Client: The target is a DUF3168 domain-containing protein: MVLAVERLLEELKARFDVPVFTKVPRYEAPGLFIRVDAGEPRASTVVSEDTLMAVQVYGGDLDETITLIGRLRQYLMDECYRVNPHIVWWREEAGPHEFPDPDTDTHTRYQLTGVLTTTLDLPA

The starting design is a 65-residue minibinder: MTEEEKELIEELFEGIMALAELQSKVVESAPPENKAKAKRKALRIFSAVMKLKQAFVAWLEEKNQ

Computed backbone of the complex, before any changes:
């Protein structure tokens, strides 16, 4: 079984040239990176499941942070479900906005949210 | 990619979502002893459709380069 968050991580790592994590690095965080915070998957049909995703960009430079989350938004809205046979759809819930992380003063954080619909695995 | 091709892709994605919903109804209506088999068939069909979708989109993008 491959989780929806793993599908999205694979896509983001392949598409973008910055580090992509599910948890904020405790030590030596990169100056610009993507974090994916996935909710609990819910079955939407007998062949697919929906997962709420909070996708975040952390950056030390505001302009780079805003540019990257804009590219990320465009990729999710226009590309990811077109190029990946395991990603059925992306439905945006909230567009990019500043969402400060109280645990850091070295990075600005921008977040977008949406629902990623992915295929269920074929049973053995 | 032309506007007609973009509309076709949108119709395809809507059709894929409708297929998933229809397959749920088919499995739900199946006799209990057949639900597992019906689900396996639905997954096999949907997986094939999703692979064809990815191939079709790749073909359209290559054509327009």
């Amino acid at each position: 079984m491959v989780l929806a968050v793993e599908r999205l991580l694979e896509e983001l790592k392949a598409r973008f040239d910055v580090p992509v994590f599910t948890k904020v690095p405790r030590y030596e965080a990169p100056g610009l990176f993507i974090r994916v915070d996935a909710g609990e998957p819910r079955a939407s049909t007998v062949v697919s499941e929906d997962t709420l995703m909070a996708v975040q960009v952390y950056g030390g430079d505001l302009d780079e942070t805003i540019t990257l989350i804009g590219r990320l938004r465009q990729y999710l809205m226009d590309e990811c479900y077109r190029v990946n046979p395991h990603i059925v759809w992306w439905r945006e819930e909230a567009g990019p906005h500043e969402f400060p992380d109280p645990d850091t003063d070295t990075h600005t954080r921008y977040q977008l949210t949406g629902v990623l619909t992915t295929t269920l695995d074929l049973p053995a | 990619m032309t506007e007609e091709e973009k509309e076709l892709i949108e119709e395809l994605f809507e059709g894929i979502m409708a297929l998933a919903e229809l397959q749920s109804k088919v499995v739900e209506s199946a006799p209990p002893e057949n639900k597992a088999k019906a689900k396996r068939k639905a997954l096999r069909i949907f997986s094939a459709v999703m692979k064809l979708k990815q191939a079709f989109v790749a073909w359209l993008e290559e054509k327009n380069q």

Where do they meet?

Consultant: The binder's two helices lie across three stretches of target loop, strand and helix. Binder Phe13, Lys53, Gln54 and Val57 face target Tyr81 to Trp89, and binder Ala20, Ser24 and Val27 meet target Thr45 and Val46. Binder Leu43, Phe46 and Met50 cover a largely nonpolar patch including target Val47, Val88, Thr119 and Leu122. All structures and binding changes here are computed predictions, not measurements.

Client: With the start as the reference, what does S24L+K53V+Q54Y do?

Consultant: It is predicted to be very harmful. Binder Ser24 and Lys53 hydrogen-bond to the target backbone in the reference, which leucine and valine side chains cannot do. That may contribute, but the mutant has no reliable pose to inspect.

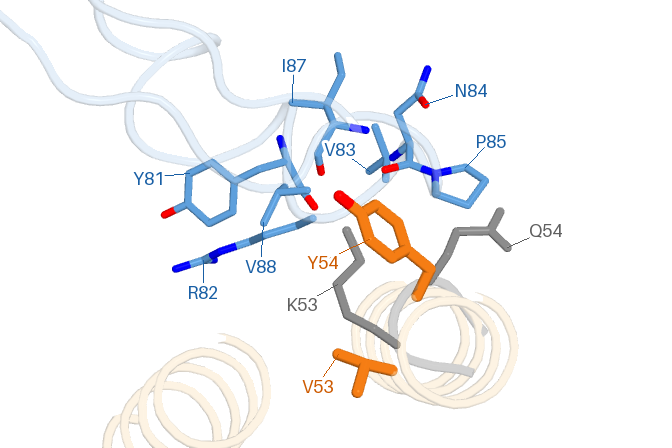
Q54Y+K53V overlaid on the reference pose, with old side chains gray, new ones orange and target residues, including Tyr81, Asn84 and Pro85, blue. Throughout, dashed lines are the polar contacts of just the one model drawn; the discussion ignores those that don't recur across predictions.

Client: What about K53W+V57D?

Consultant: This mutant scores below the reference. Binder Asp57 forms a salt bridge with target Arg82, and Trp53 leans on the same arginine, but the lysine's hydrogen bonds to the backbone of target Tyr81, Asn84 and Ile87 disappear. The new contacts apparently do not compensate.

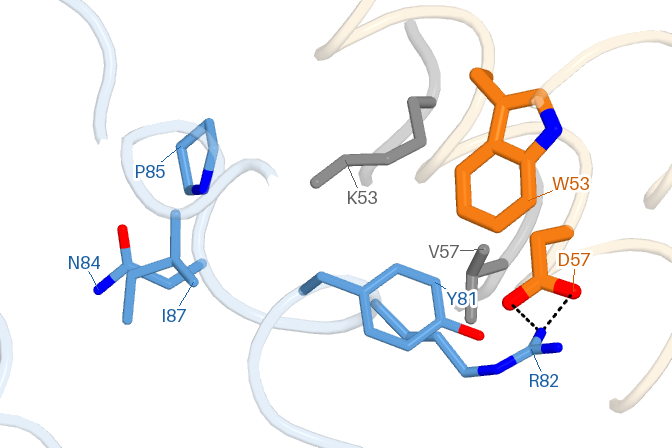
K53W+V57D beside target Tyr81, Arg82, Asn84 and Ile87.

Client: And E7K+F13R+M17P, in the first helix?

Consultant: That is a predicted loss. Binder Arg13 retains target Tyr81 and Trp89 but loses Arg82, while position 7 stays off the target. Binder Pro17 meets target Trp89, though proline may disturb the helix.

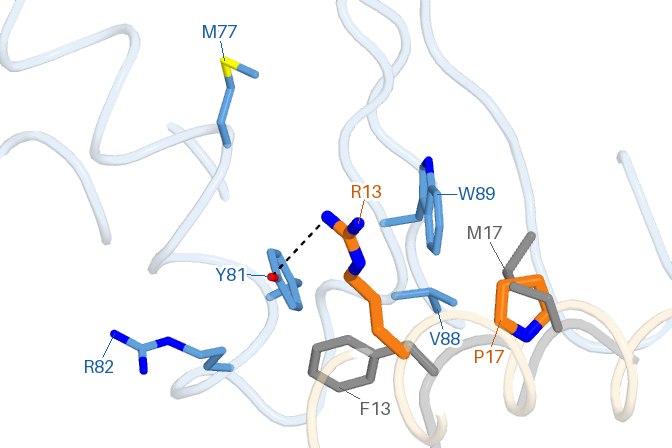
F13R+M17P near target Tyr81, Arg82 and Trp89.

Client: How does Q23R+R40V fare?

Consultant: The modelled interaction gets weaker. Binder Val40 touches target Pro123 as the arginine does, and position 23 remains at the fringe, so the contacts leave the drop unexplained.

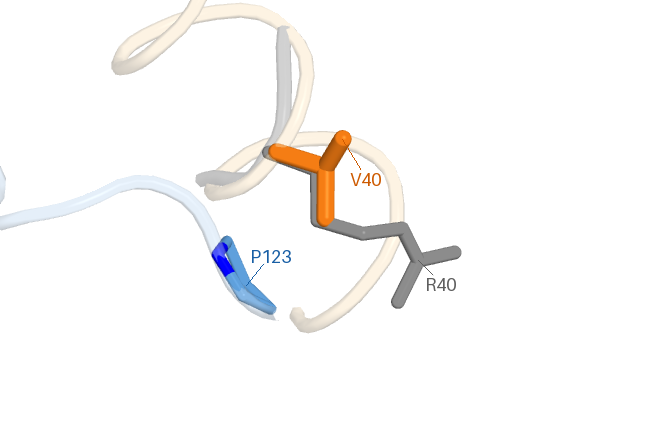
R40V next to target Pro123.

Client: What happens with Q23D+F46N?

Consultant: It is a poorer predicted binder. Binder Phe46 spans target Val47, Val88 and Thr119, whereas the small, polar Asn46 reaches only Val47. Lost nonpolar coverage is a plausible cause, though binder Asp23, grazing target Val46, could contribute.

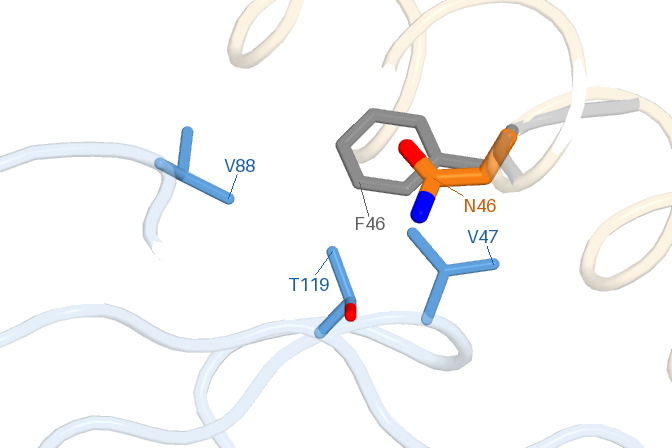
F46N with target Val47, Val88 and Thr119.

Client: And I9V+F56V?

Consultant: The pair is predicted to be harmless, with no gain, so the reference stays. Binder position 9 only brushes target Arg82 with either side chain, and position 56 makes no lasting contact.

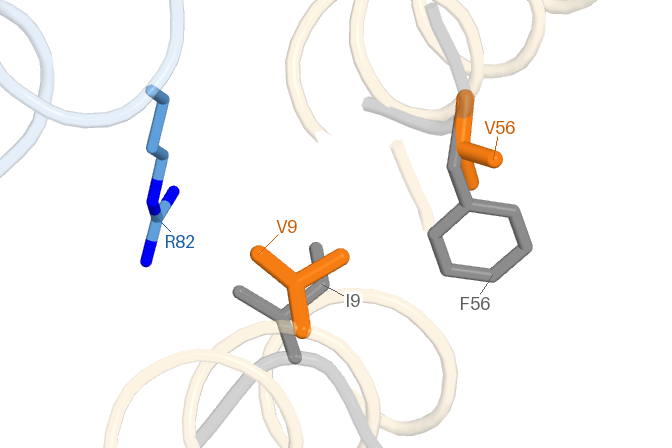
I9V+F56V with target Arg82.

Client: What does S47L+Q54V do?

Consultant: It brings a predicted gain and becomes the reference. Binder Ser47 has no steady partner, but Leu47 reaches target Thr119 and Leu122. Binder Val54 keeps the glutamine's contacts with target Val83 and Pro85 and adds Asn84. Both edits seem to extend nonpolar packing, and neither can be credited alone.

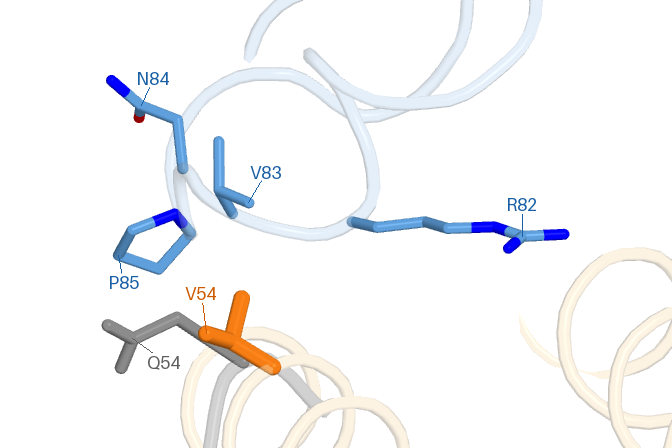
Q54V beside target Val83, Asn84 and Pro85.

Client: From there, what about F13L+L47I+M50R?

Consultant: It scores far below the reference, and its placement is uncertain. The edits alter binder Phe13 by target Tyr81 and Trp89, binder Leu47 by target Leu122, and binder Met50 by target Pro85 and Val88. A charged arginine may be hard to accommodate on that last, nonpolar surface.

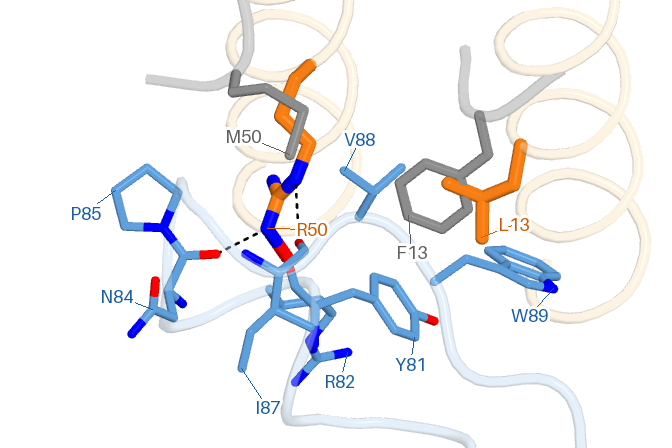
M50R+F13L with target Tyr81, Pro85, Val88 and Trp89.

Client: How about A20W+S24N?

Consultant: The predicted loss is large. Binder Trp20 keeps target Thr45, adds Trp89 and hydrogen-bonds to Ser48, while binder Asn24 preserves the bond to the backbone of target Val46. These contacts do not explain the result, although tryptophan may be too bulky for an alanine's place.

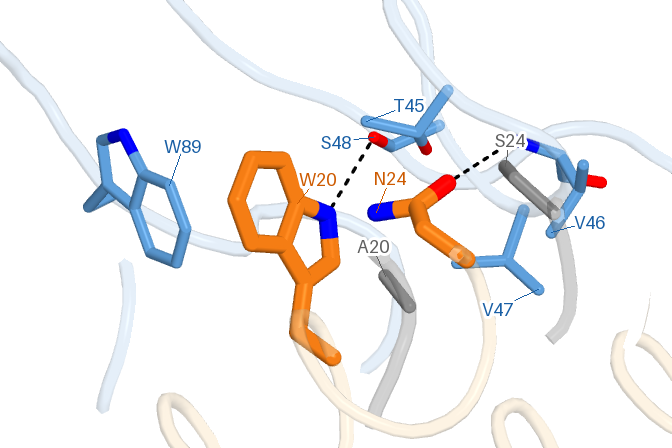
A20W+S24N among target Thr45, Val46, Ser48 and Trp89.

Client: And F13A+R40I+M50Q?

Consultant: This is a better predicted binder, and all three edits carry forward. Binder Gln50 covers target Pro85 and Val88 like the methionine, and its amide adds hydrogen bonds to the backbone of target Pro85 and Ile87. Binder Ala13 retains target Tyr81 and Trp89, dropping Arg82, and binder Ile40 still meets target Pro123. Binder Ile9 and Met17 also gain contacts. The new bonds are an appealing explanation, but no mutant isolates them.

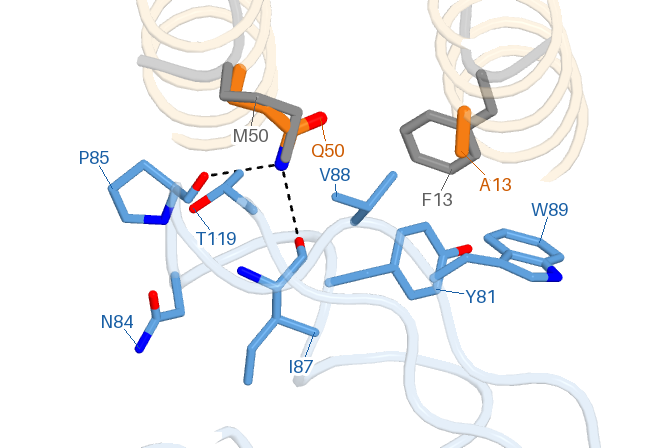
M50Q+F13A near target Tyr81, Pro85, Ile87 and Trp89.

Client: What comes of A20L+L43I?

Consultant: It is predicted to be harmful. Binder Leu20 adds target Ser48, but binder Ile43 loses target Asp121, and binder Lys53 loses a bond to the backbone of target Val88. Extra bulk at 20 or altered branching at 43 may shift the fit.

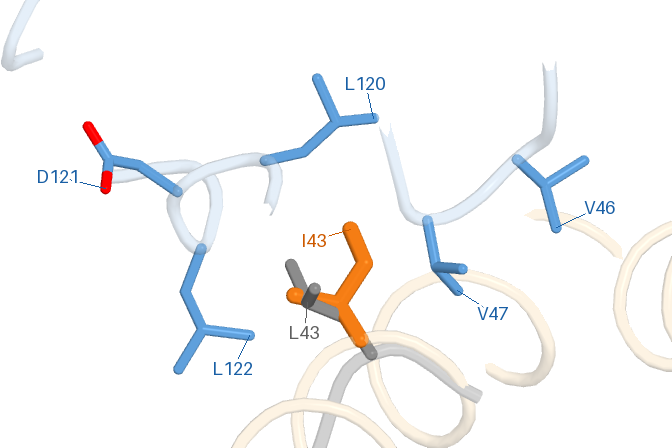
L43I against target Val47, Leu120, Asp121 and Leu122.

Client: What about M17I+V57D?

Consultant: Predicted binding is about unchanged, and the reference stays. Binder Ile17 keeps target Trp89 but lacks the methionine's reach to Val88 and Thr117. Binder Asp57 and Glu61 form salt bridges with target Arg82, so gains and losses may cancel.

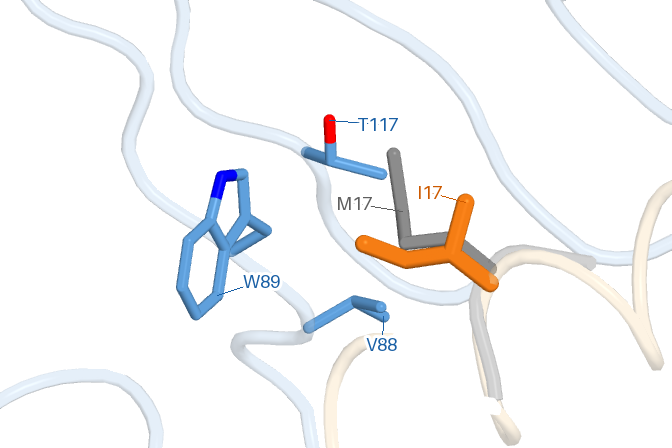
M17I beside target Val88, Trp89 and Thr117.

Client: And A13L+V54A?

Consultant: The mutant scores below the reference. Binder Leu13 holds target Tyr81 but loses Trp89, and binder Ala54 holds target Val83 but loses Asn84 and Pro85. Alanine is probably too short to cover that loop, though either edit could be responsible.

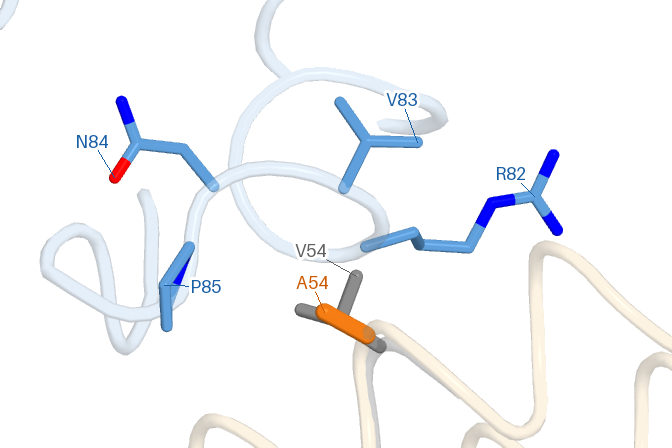
V54A with target Val83, Asn84 and Pro85.

Client: How does I16D+R44W do?

Consultant: The modelled interaction gets much weaker, with no dependable arrangement of the complex. In the reference, binder Ile16 skims target Val88 and binder Arg44 rests on target Leu122. A charge near the valine or a bulky ring near the leucine might be disruptive.

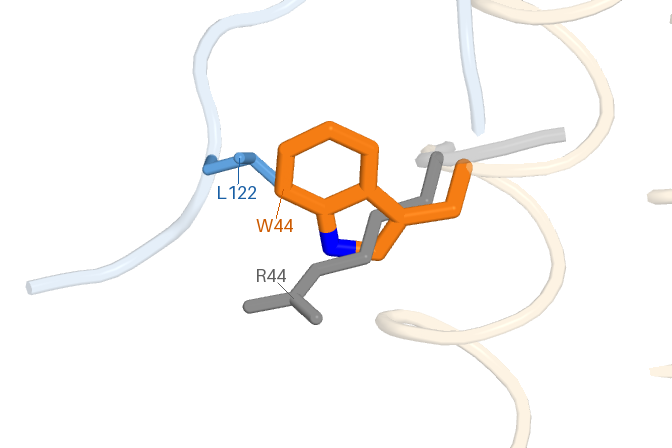
R44W overlaid on the reference pose beside target Leu122.

Client: What about Q23V+F46M+V54E?

Consultant: That makes a poorer predicted binder. Binder Met46 retains the phenylalanine's partners and Val23 settles against target Val47, but binder Glu54 keeps only target Pro85. Binder Ala20, Leu43 and Lys53 lose contacts too, suggesting a broader shift.

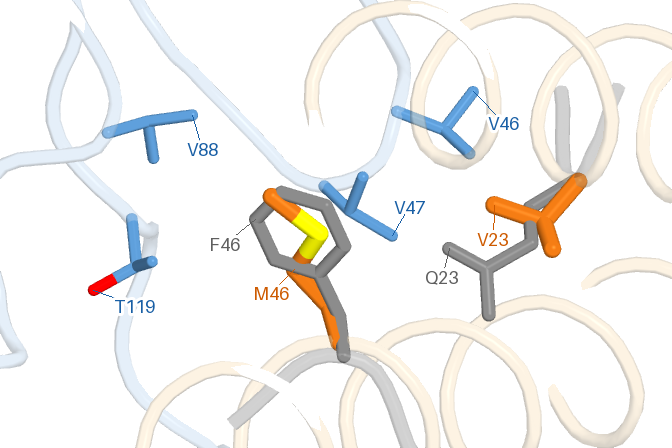
F46M+Q23V near target Val46, Val47, Val88 and Thr119.

Client: And I40R+A42F?

Consultant: It is predicted to be helpful and becomes the reference. Binder position 40 returns to arginine and still touches target Pro123, while binder Phe42, like the alanine, only grazes target Val47. The contacts do not reveal why it gains.

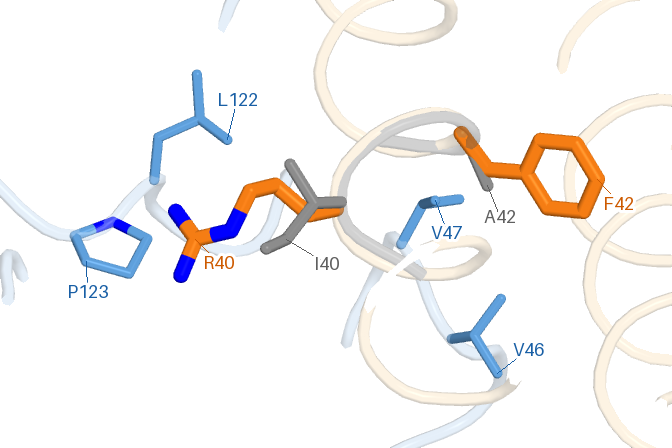
I40R+A42F with target Val46, Val47, Leu122 and Pro123.

Client: What does R44A+F46R+V54T do?

Consultant: It gives a large predicted loss and cannot be placed with confidence. The edits shorten binder Arg44 beside target Leu122, make position 54 more polar, and put a charge where binder Phe46 covers target Val47 and Val88. Burying that charge could be costly.

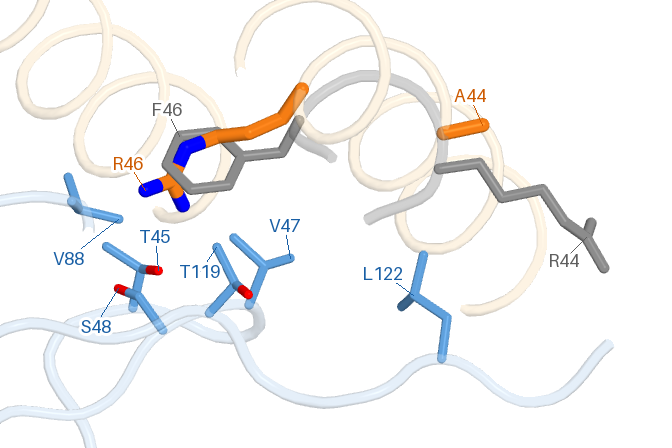
F46R+R44A with target Val47, Val88, Thr119 and Leu122.

Client: How about F46S+V54I?

Consultant: The modelled interaction weakens. Binder Ile54 keeps the valine's partners and adds target Arg82, but binder Ser46 loses target Val88 and Thr119. As with asparagine there, a small polar side chain seems to leave the patch uncovered.

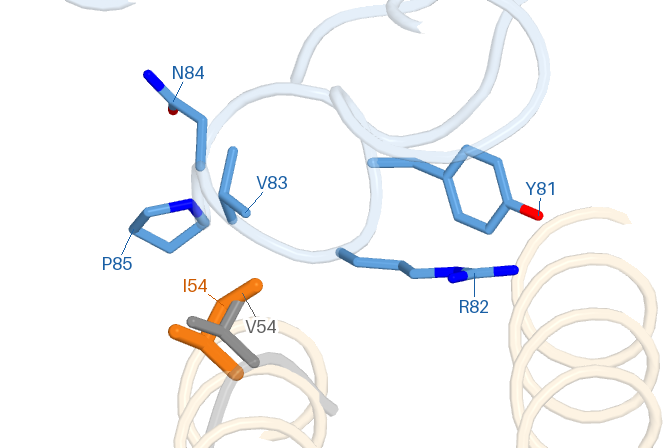
V54I against target Arg82, Val83, Asn84 and Pro85.

Client: And I9K+V54K?

Consultant: It scores far below the reference. Binder Lys9 still touches target Arg82 but brings a like charge close, and binder Lys54 keeps only target Val83. Repulsion and lost loop coverage may both contribute.

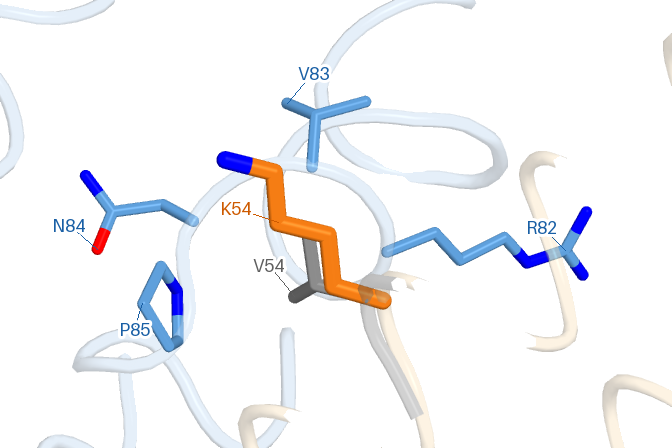
V54K near target Arg82, Val83, Asn84 and Pro85.

Client: Which design comes out best overall?

Consultant: The one carrying F13A+A42F+S47L+M50Q+Q54V relative to the start. It is a far better predicted binder, with a confidently modelled interface: MTEEEKELIEELAEGIMALAELQSKVVESAPPENKAKAKRKFLRIFLAVQKLKVAFVAWLEEKNQ

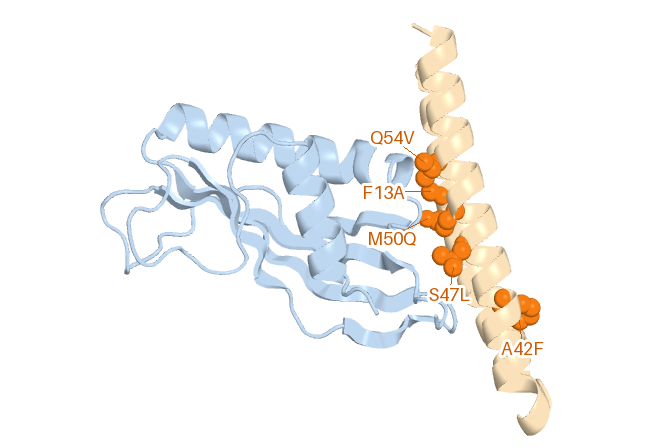
The final complex, with the target pale blue, the binder pale orange and side chains that differ from the start as orange spheres.

Client: So what does this target want from a binder?

Consultant: The predictions favor a nonpolar face on the second helix, with binder Leu43, Phe46 and Leu47 over target Val47, Val88, Thr119 and Leu122, and a compact binder Val54 against target Val83 to Pro85. They also favor polar side chains that reach the target's backbone: binder Ser24 to target Val46, binder Gln50 to target Pro85 and Ile87, and binder Lys53 to target Tyr81 and Val88. On the first helix, small alanines at 13 and 20 suit the fit, with binder Met17 stretching across target Val88, Trp89 and Thr117.

They disfavor polar or charged replacements at binder 46, charge or too little bulk at 54, large side chains at 20, loss of Lys53, proline within the first helix and added positive charge beside target Arg82. Salt bridges to that arginine bring no net predicted gain in these mutants. Since every mutant combines edits, each preference at a single position remains an inference.